# Antibody edits against a hemerythrin-like metal-binding protein

The target is a hemerythrin-like metal-binding protein from Thermoanaerobacter.

Target sequence (residues unprefixed): MKWTESLSVGNDYIDEQHKEWIRRINDLLEAYNQKRGKEKVGEAMEFVKEYTVTHFGAEQELMKKYKYPEYEIHKQIHDNFIKEVNELDEKIKKEGPTLTNLMTVNRTLVDWVLNHISKVDKKLGEYIKSQM

Starting antibody Fv (heavy chain H:, light chain L:, each numbered sequentially): VH: EVQLQQSGTVLARPGASVKMSCKASGYKFKYSYMHWVKQRPGQGLEWIGTINAYLDTASYNQKFKGKAKLTAVTSASTAYMEVSSLTNEDSAVYYCTRQKMGSLPAGDYWGQGTSVTVSS VL: DVLMTQTPLSLPVSLGDQASISCRSSQSLVLYFGFLLLEWYLQKPGQSPKLLIYKASKRFSGVPDRFSGSGSGTDFTLKISRVEAEDLGVYYCFQSYKGLTFGGGTKLEIK

Folding the sequences together gives this model.
């Protein structure tokens, strides 16, 4: 995954967090590509999980500050994604880093994050800018 | 490296206010939280509140609402705490500690503490 | 309002002994992904607190492997496998699940 300005949501607080989120996902993909084994892939996944939780918390704090009308819908999208990531993590823990679960990482994690940033978080960024 | 430098010892009278500072260096201050902790002599640690340096929003332990006020000046990489209507119960060492955005540990680096003594 | 109860209040040891400190929360500290939002801090005399353990069991960078944390949703333990002189001080457990709360502290001291 590569950061480009097309991923900007127009808010530097959110954008900096998205850059770090992308960096941690890239570390997970690199652990797979270098075949670093179950332990190292698990460590990289743990960092992705830690950042996901804290990033969603920070976005939800921002939504509350600005009384974002779509807060509940956006939070539900976050909660559903956390559920999907937990299922992926359980699969990696059980099977180790396989080609099959790398394909799942790319579809379920990489594609989801890019789509979420581009569509859902851009709406949040536009709303915040309108309130400033 | 990461450093949190707190302001010096304060001697104050009852009923006064004190404003103390915590100057950060070695990291991106605006992408972090700053937590404030009270410790009375011979006592344990007590969380006062937290400021989000980017949003300039604070949350407080209910016990300290109206007693403590947290602010931050991002351009100076400095967090502030003001404690008002001082009584003997406010005599303590006050610590700042940071939490990086995206990090689960609430306090990976601590300031050296600011000692406040309230006496008549 | 999560209460954190530490036991014992004082733990006298000889150097080289194993030490065990208990922390109990008034409610579960389990977050998403099963994260336990429980931390351990050491405060040596005249010093600021230092982070030892987060997520109940993860050692912070630079913390010796003689320190280990464990626990479940409400019951947590810090163990020191071989106490050294530099380990003496007051240990605090801490939760960040709901509000922010320290335990009362456990003083680790020489017999």
């Amino acid at each position: 995954m590569k950061w480009t300005e097309s991923l900007s949501v127009g808010n530097d607080y959110i954008d900096e967090q998205h850059k770090e989120w992308i960096r941690r996902i890239n570390d997970l993909l690199e652990a797979y590509n270098q075949k670093r084994g179950k332990e190292k892939v698990g460590e990289a996944m743990e960092f992705v999980k830690e950042y996901t939780v804290t990033h969603f918390g920070a976005e939800q704090e921002l939504m509350k500050k600005y009384k974002y009308p779509e807060y509940e819908i956006h939070k539900q999208i976050h909660d559903n994604f956390i559920k999907e990531v937990n299922e992926l993590d359980e699969k990696i823990k059980k099977e180790g880093p396989t080609l099959t679960n790398l394909m799942t990482v790319n579809r379920t994690l990489v594609d989801w994050v890019l789509n979420h940033i581009s569509k859902v978080d851009k709406k949040l960024g536009e709303y915040i800018k309108s309130q400033m | 490296e990461v450093q949190l430098q707190q302001s010096g010892t304060v001697l104050a009278r009852p009923g006064a206010s004190v404003k103390m500072s915590c100057k950060a260096s070695g990291y991106k201050f605006k992408y972090s939280y700053m937590h404030w902790v009270k410790q009375r002599p011979g006592q344990g640690l007590e969380w006062i509140g937290t400021i989000n340096a980017y949003l300039d929003t604070a949350s407080y332990n209910q016990k300290f609402k109206g007693k403590a006020k947290l602010t931050a000046v991002t351009s100076a990489s400095t967090a502030y705490m003001e404690v008002s209507s001082l009584t003997n119960e406010d005599s303590a060492v006050y610590y700042c500690t940071r939490q990086k955005m995206g990090s689960l540990p609430a306090g990976d680096y601590w300031g050296q503490g600011t000692s406040v003594t309230v006496s008549s | 309002d999560v209460l954190m109860t530490q036991t014992p209040l004082s733990l006298p040891v000889s150097l080289g002994d194993q030490a065990s400190i208990s922390c109990r929360s008034s409610q579960s500290l389990v977050l998403y992904f099963g994260f336990l939002l429980l931390e351990w801090y050491l405060q040596k005399p005249g010093q600021s607190p230092k982070l030892l353990i987060y997520k109940a069991s993860k050692r912070f960078s630079g913390v010796p492997d003689r320190f280990s944390g464990s626990g479940s949703g409400t019951d947590f333990t810090l163990k020191i496998s071989r106490v050294e002189a530099e380990d003496l001080g007051v240990y605090y457990c801490f939760q960040s699940y709901k509000g922010l709360t320290f335990g009362g502290g456990t003083k680790l001291e020489i017999k």

All structures and outcomes here are computed predictions, and none has been confirmed by experiment.

## The light-chain loops

What does H:S103N + L:F33E do to the starting design? The variant scores far below it and yields no reliable complex. H:S103 only grazes T54, whereas L:F33 in CDR-L1 rests against K49, V53, I82, V85 and N86. A charge on that largely hydrophobic patch is a plausible cause, though the edits are not tested separately.

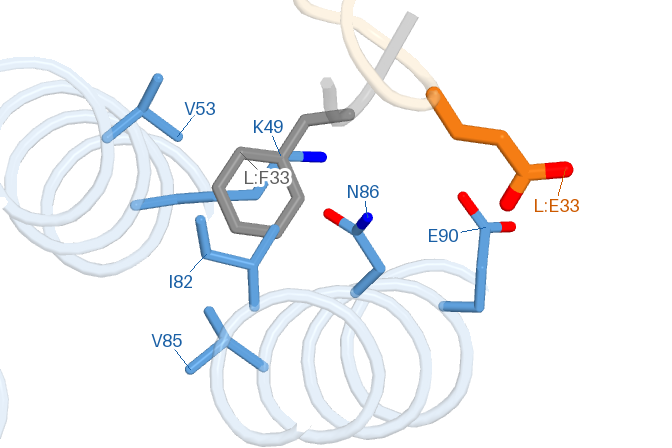
L:F33E near K49, V53, I82, V85 and N86, with the old side chain gray, the new one orange and target residues blue. Only one of the repeated predictions is pictured each time, with dashes for its possible hydrogen bonds; the description keeps to bonds found in a majority of the models.

How does L:F35R + L:K55N fare? It is predicted to be severely damaging, and its placement is uncertain. L:F35 covers K49, E50 and V53, while L:K55 in CDR-L2 forms salt bridges with E46 and E50. Arginine apparently cannot make up for losing both the ring and the lysine.

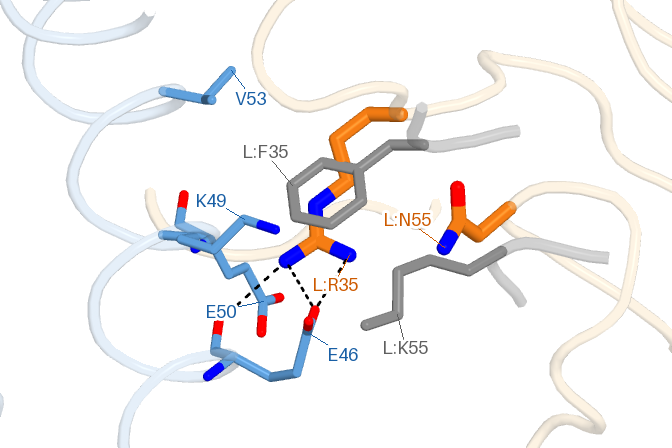
L:F35R and L:K55N beside E46, K49, E50 and V53.

## CDR-H3 and the flanking loops

What follows from H:M101L + L:Y32N? The pair is predicted to improve binding and becomes the working design. In CDR-H3, leucine keeps methionine's contact with Y13 and exchanges A58 for Q17. L:N32 retains I82 but gives up tyrosine's packing on V53 and hydrogen bond to D79, while L:F33 gains T52. Those tyrosine contacts seem dispensable, although neither edit can be credited alone.

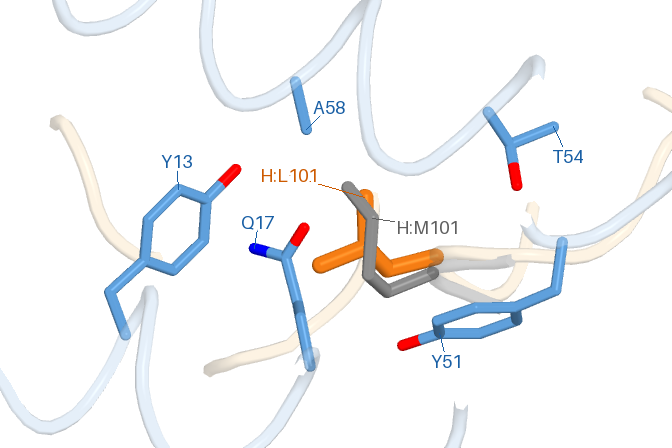
H:M101L among Y13, Q17, Y51, T54 and A58.

What is the effect of L:F33Y + L:F35I? This variant falls far below the working design, with no dependable binding mode. Both phenylalanines lie against K49 and V53. An added hydroxyl may suit the nonpolar patch poorly, or branched isoleucine may fail to replace a flat ring.

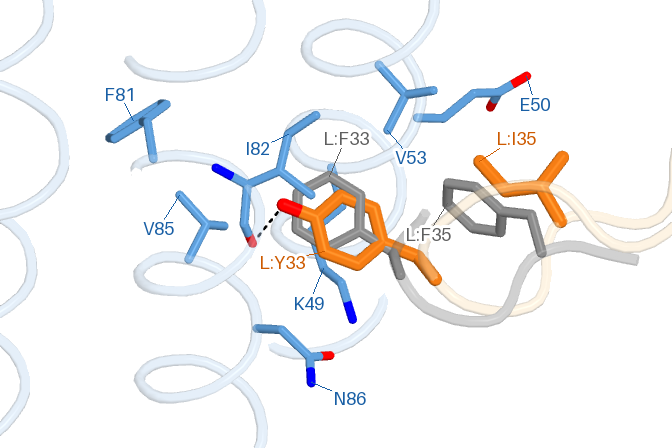
L:F33Y and L:F35I with K49, E50, V53, I82, V85 and N86.

Where does H:N52F + H:L104K lead? It is predicted to impair binding greatly, leaving the contacts unresolved. H:N52 in CDR-H2 hydrogen-bonds to Y13 and E61, which a phenylalanine side chain cannot do. H:L104 packs against E50, and any attraction between lysine and that acid seems insufficient to compensate.

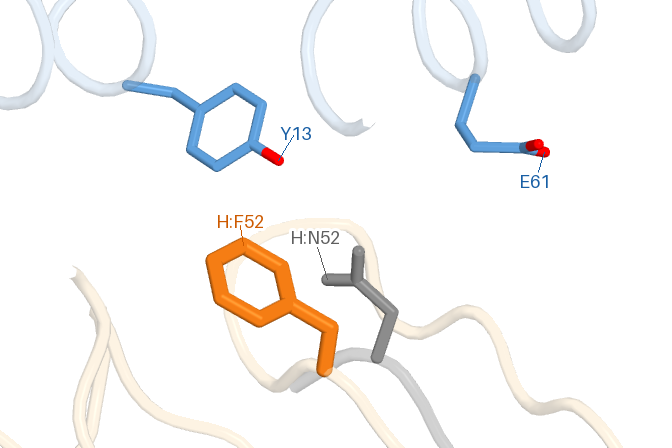
H:N52F next to Y13 and E61.

What comes of H:Y54K + H:G102I + L:N32D? The combination scores below the working design. H:K54 still touches Y13 but lacks tyrosine's hydrogen bond to D12, and the H:K30 salt bridge to D12 also goes. H:I102 reaches G57, H:L101 shifts from Y13 toward Y51 and T54, and L:D32 stays on I82. The loosened hold on D12 may explain the decline.

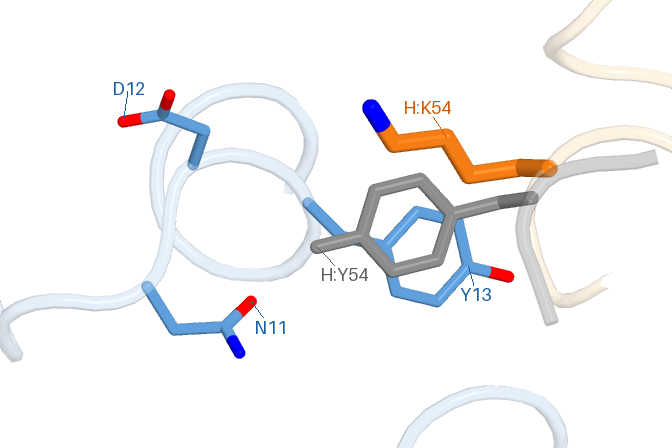
H:Y54K beside N11, D12 and Y13.

How is H:Y31W + H:L101I + L:F35L judged? It is predicted to be highly damaging, and no trustworthy arrangement emerges. The original residues pack on Y13 and E16 (H:Y31, in CDR-H1), Y13 and Q17 (H:L101), and K49, E50 and V53 (L:F35). Every replacement is hydrophobic, which suggests that shape matters too.

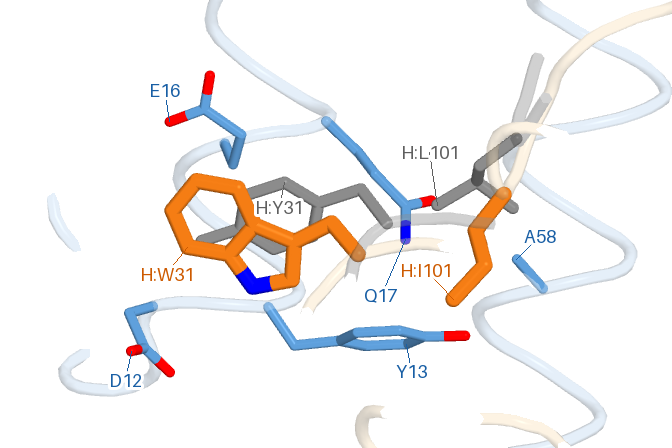
H:L101I and H:Y31W near Y13, E16 and Q17.

## CDR-H3 and the central helices

What happens with H:L101F + H:G102F + L:F33A? The variant scores far below the working design. H:F101 keeps Y13, H:F102 takes up Q17 and Y51, and H:Y31 loses Y13. L:A33 packs on V53 and makes a backbone hydrogen bond to K49, but abandons T52, I82, V85 and N86. Alanine may leave too much uncovered, or the adjacent rings may fit awkwardly.

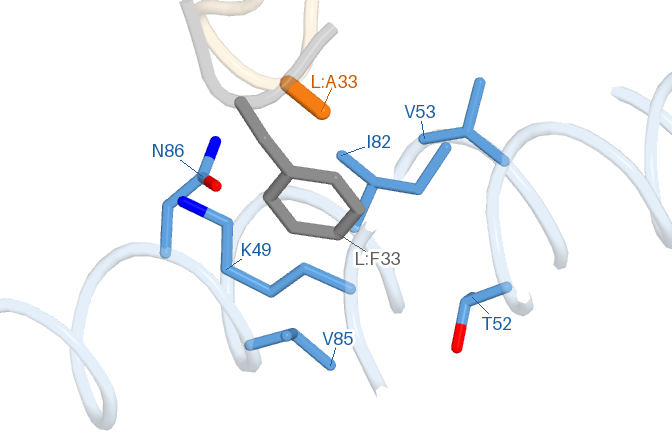
L:F33A facing K49, V53, I82, V85 and N86.

How does H:L101R + H:G102L + L:K98N compare? It is predicted to impair binding. H:R101 leaves Y13 and Q17 for Y51, T54 and a salt bridge with E50, but comes close to the positive R24. H:L102 meets G57, and position L:98 has no steady contact either way. Charge repulsion may contribute, as may the loss of the H:K30 salt bridge to D12 and the H:N52 hydrogen bond to Y13.

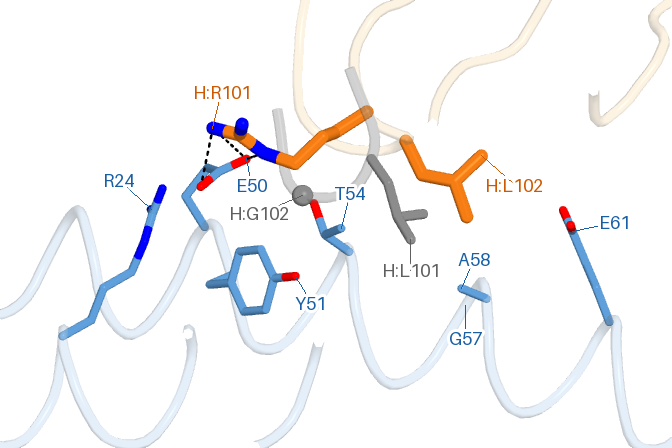
H:L101R and H:G102L among R24, E50, Y51, T54 and G57.

What does H:Y31S + H:G102L + L:F33L bring? A steep drop is predicted, with no convincing complex. Serine removes the ring lying on Y13 and E16, L:33 changes shape against the V53 and I82 patch, and leucine adds bulk where glycine skims R24, Y51 and T54. The responsible edit cannot be singled out.

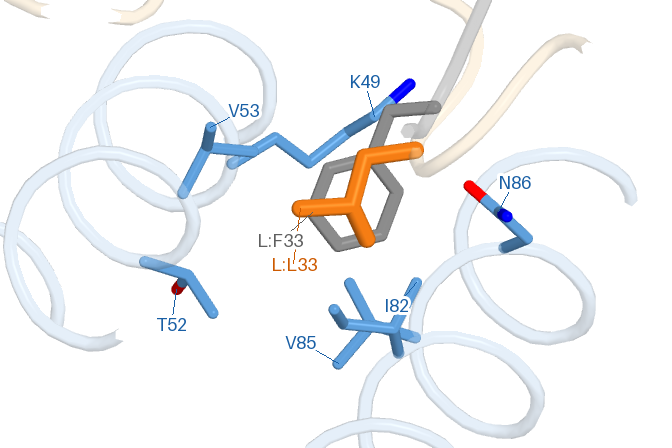
L:F33L near K49, V53, I82, V85 and N86.

What results from H:L101P + H:G102K? This pair is predicted to be very damaging. Proline gives up leucine's packing on Y13 and Q17, and H:Y54 loses its hydrogen bond to D12. H:K102 packs on E20 and Y51 and makes a backbone hydrogen bond with R24. These gains probably cannot offset the lost packing and proline's constraint on the loop.

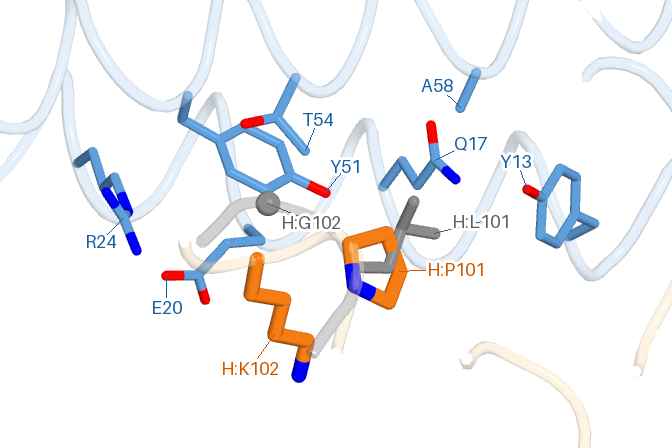
H:G102K and H:L101P with Y13, Q17, E20, R24 and Y51.

Where does H:L101Y + L:F33W + L:K55N land? It scores far below the working design and cannot be placed with confidence. Larger rings replace the residues against Y13 and Q17 and against the V53 patch, while asparagine cannot keep the salt bridge to E50. Crowding and lost charge pairing are both possible causes.

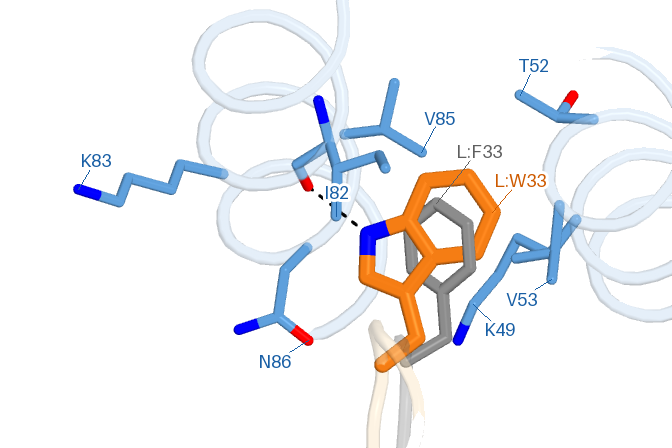
L:F33W against K49, V53, I82, V85 and N86.

## The surface from E46 to T54 and its neighbors

What is the outcome of H:D56G + L:F33I? It is predicted to be advantageous, and both edits enter the working design. Position H:56 has no steady target contact before or after. L:I33 packs on K49, V53 and I82 and makes a backbone hydrogen bond to K49, while releasing T52, V85 and N86. L:N32 gains a backbone hydrogen bond to N86, and L:F35 reaches E46. The smaller side chain may let the loop settle, though glycine could help indirectly.

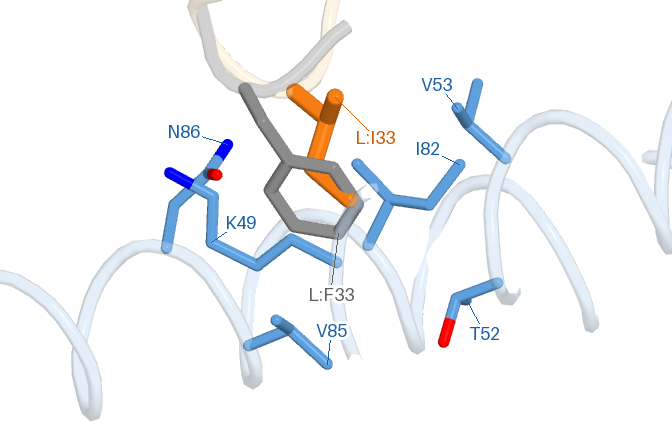
L:F33I beside K49, V53, I82, V85 and N86.

What does L:K55Y do by itself? It scores above the working design and is carried forward. Tyrosine replaces the salt bridges to E46 and E50 with packing and a hydrogen bond at E50, while L:K58 takes over E46. H:G102 gains a backbone hydrogen bond to T54, although H:L101 loses Y13 and L:N32 loses I82. A positive charge at L:55 therefore seems optional if E50 stays engaged.

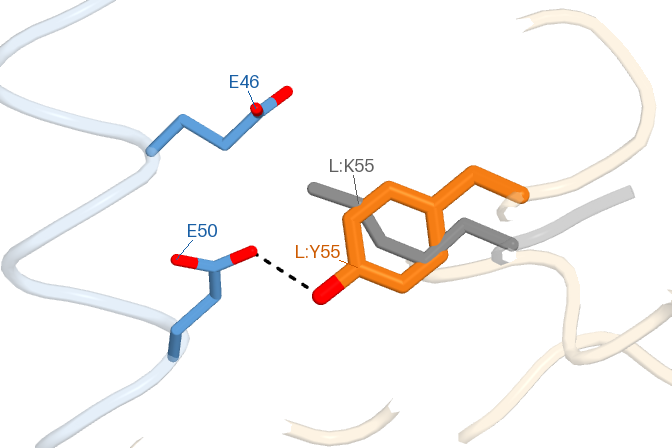
L:K55Y next to E46 and E50.

How does H:T57F + L:N32A + L:F35M turn out? The variant is predicted to impair binding severely, and its orientation is unclear. It enlarges the residue against K65, trims the one bonded through the backbone to N86, and removes the ring covering E46, K49 and E50. Every replacement of L:F35 so far accompanies a large decline, but always alongside other edits.

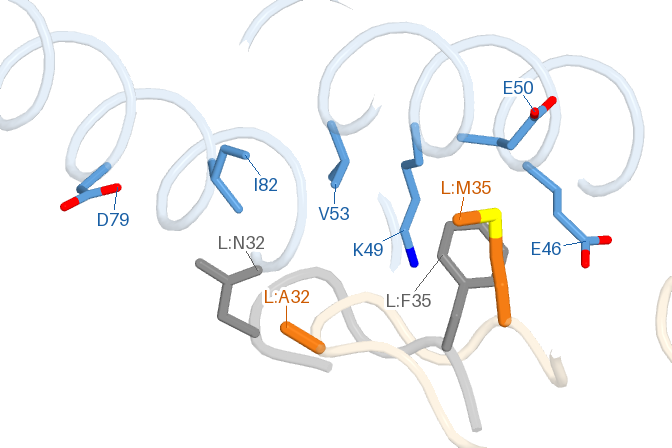
L:F35M and L:N32A near E46, K49, E50, D79 and I82.

What follows from H:G102L + H:P105V + L:Y55K? The set is predicted to improve binding and becomes the working design. H:L102 trades glycine's backbone hydrogen bond for packing on Q17, E20, Y51, T54 and H55, and H:L101 regains Y13. H:V105 brushes E50, where proline makes no steady contact. The restored L:K55 forms a salt bridge with E50, while L:K58 releases E46. Filling the space beside Y51 plausibly helps, but H:G102L also appears in lower-scoring variants, so its value may depend on its neighbors.

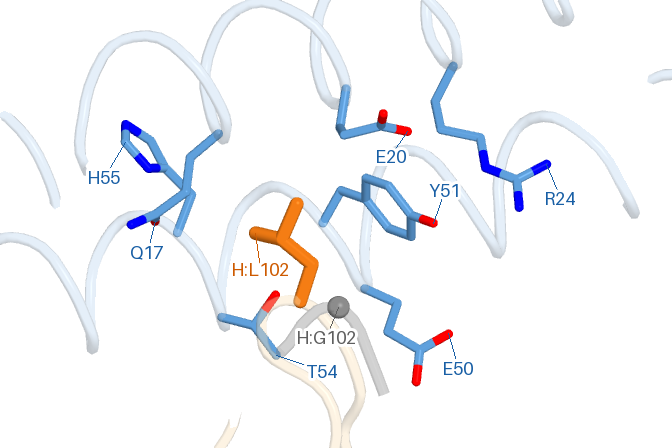
H:G102L among Q17, E20, Y51, T54 and H55.

What does H:L102Y + L:I33F do? It scores far below the working design. H:Y102 keeps E20 and Y51 but loses Q17, T54 and H55. L:F33 recovers its broad packing, yet the L:N32 backbone bond to N86 disappears. Since earlier working designs carry L:F33, a poor tyrosine fit is a reasonable suspect, though unproven.

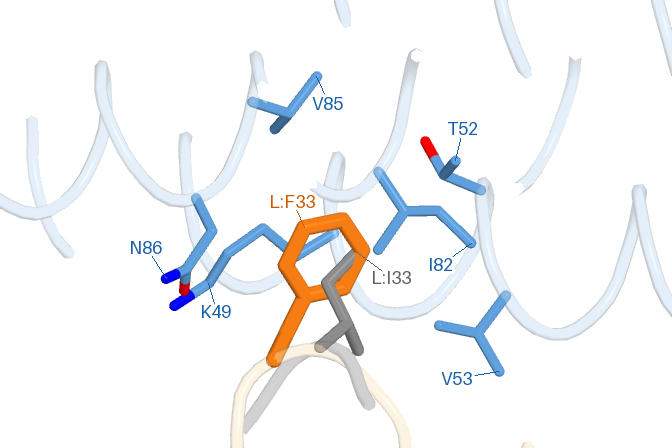
L:I33F with K49, T52, V53, I82, V85 and N86.

## The whole interface

The best design carries H:D56G + H:M101L + H:G102L + H:P105V + L:Y32N + L:F33I. It scores far above the start, with a confidently modelled interface.

Final sequence: VH: EVQLQQSGTVLARPGASVKMSCKASGYKFKYSYMHWVKQRPGQGLEWIGTINAYLGTASYNQKFKGKAKLTAVTSASTAYMEVSSLTNEDSAVYYCTRQKLLSLVAGDYWGQGTSVTVSS VL: DVLMTQTPLSLPVSLGDQASISCRSSQSLVLNIGFLLLEWYLQKPGQSPKLLIYKASKRFSGVPDRFSGSGSGTDFTLKISRVEAEDLGVYYCFQSYKGLTFGGGTKLEIK

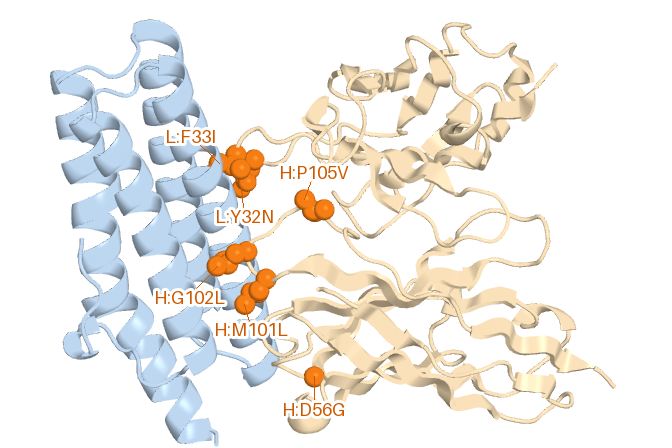
The final complex, with the target pale blue, the binder pale orange and side chains that differ from the start as orange spheres.

The predictions favor leucines at H:101, H:102 and H:104, covering Y13, Q17, Y51, V53 and T54. They favor a compact hydrophobic residue at L:33 against V53 and I82, a small polar neighbor at L:32, and phenylalanine at L:35. E50 pairs with either lysine or tyrosine at L:55. On the other side, they favor keeping H:K30 and H:Y54 on D12, H:Y31 on Y13 and E16, H:N52 and H:Y33 hydrogen-bonded to E61, and H:L55 against L62 and K65.

Lower-scoring variants suggest avoiding rings or charges at H:101 and H:102, proline at H:101, charged, tiny or oversized residues at L:33, and asparagine at L:55. These cautions are tentative, because each comes from edits made in combination.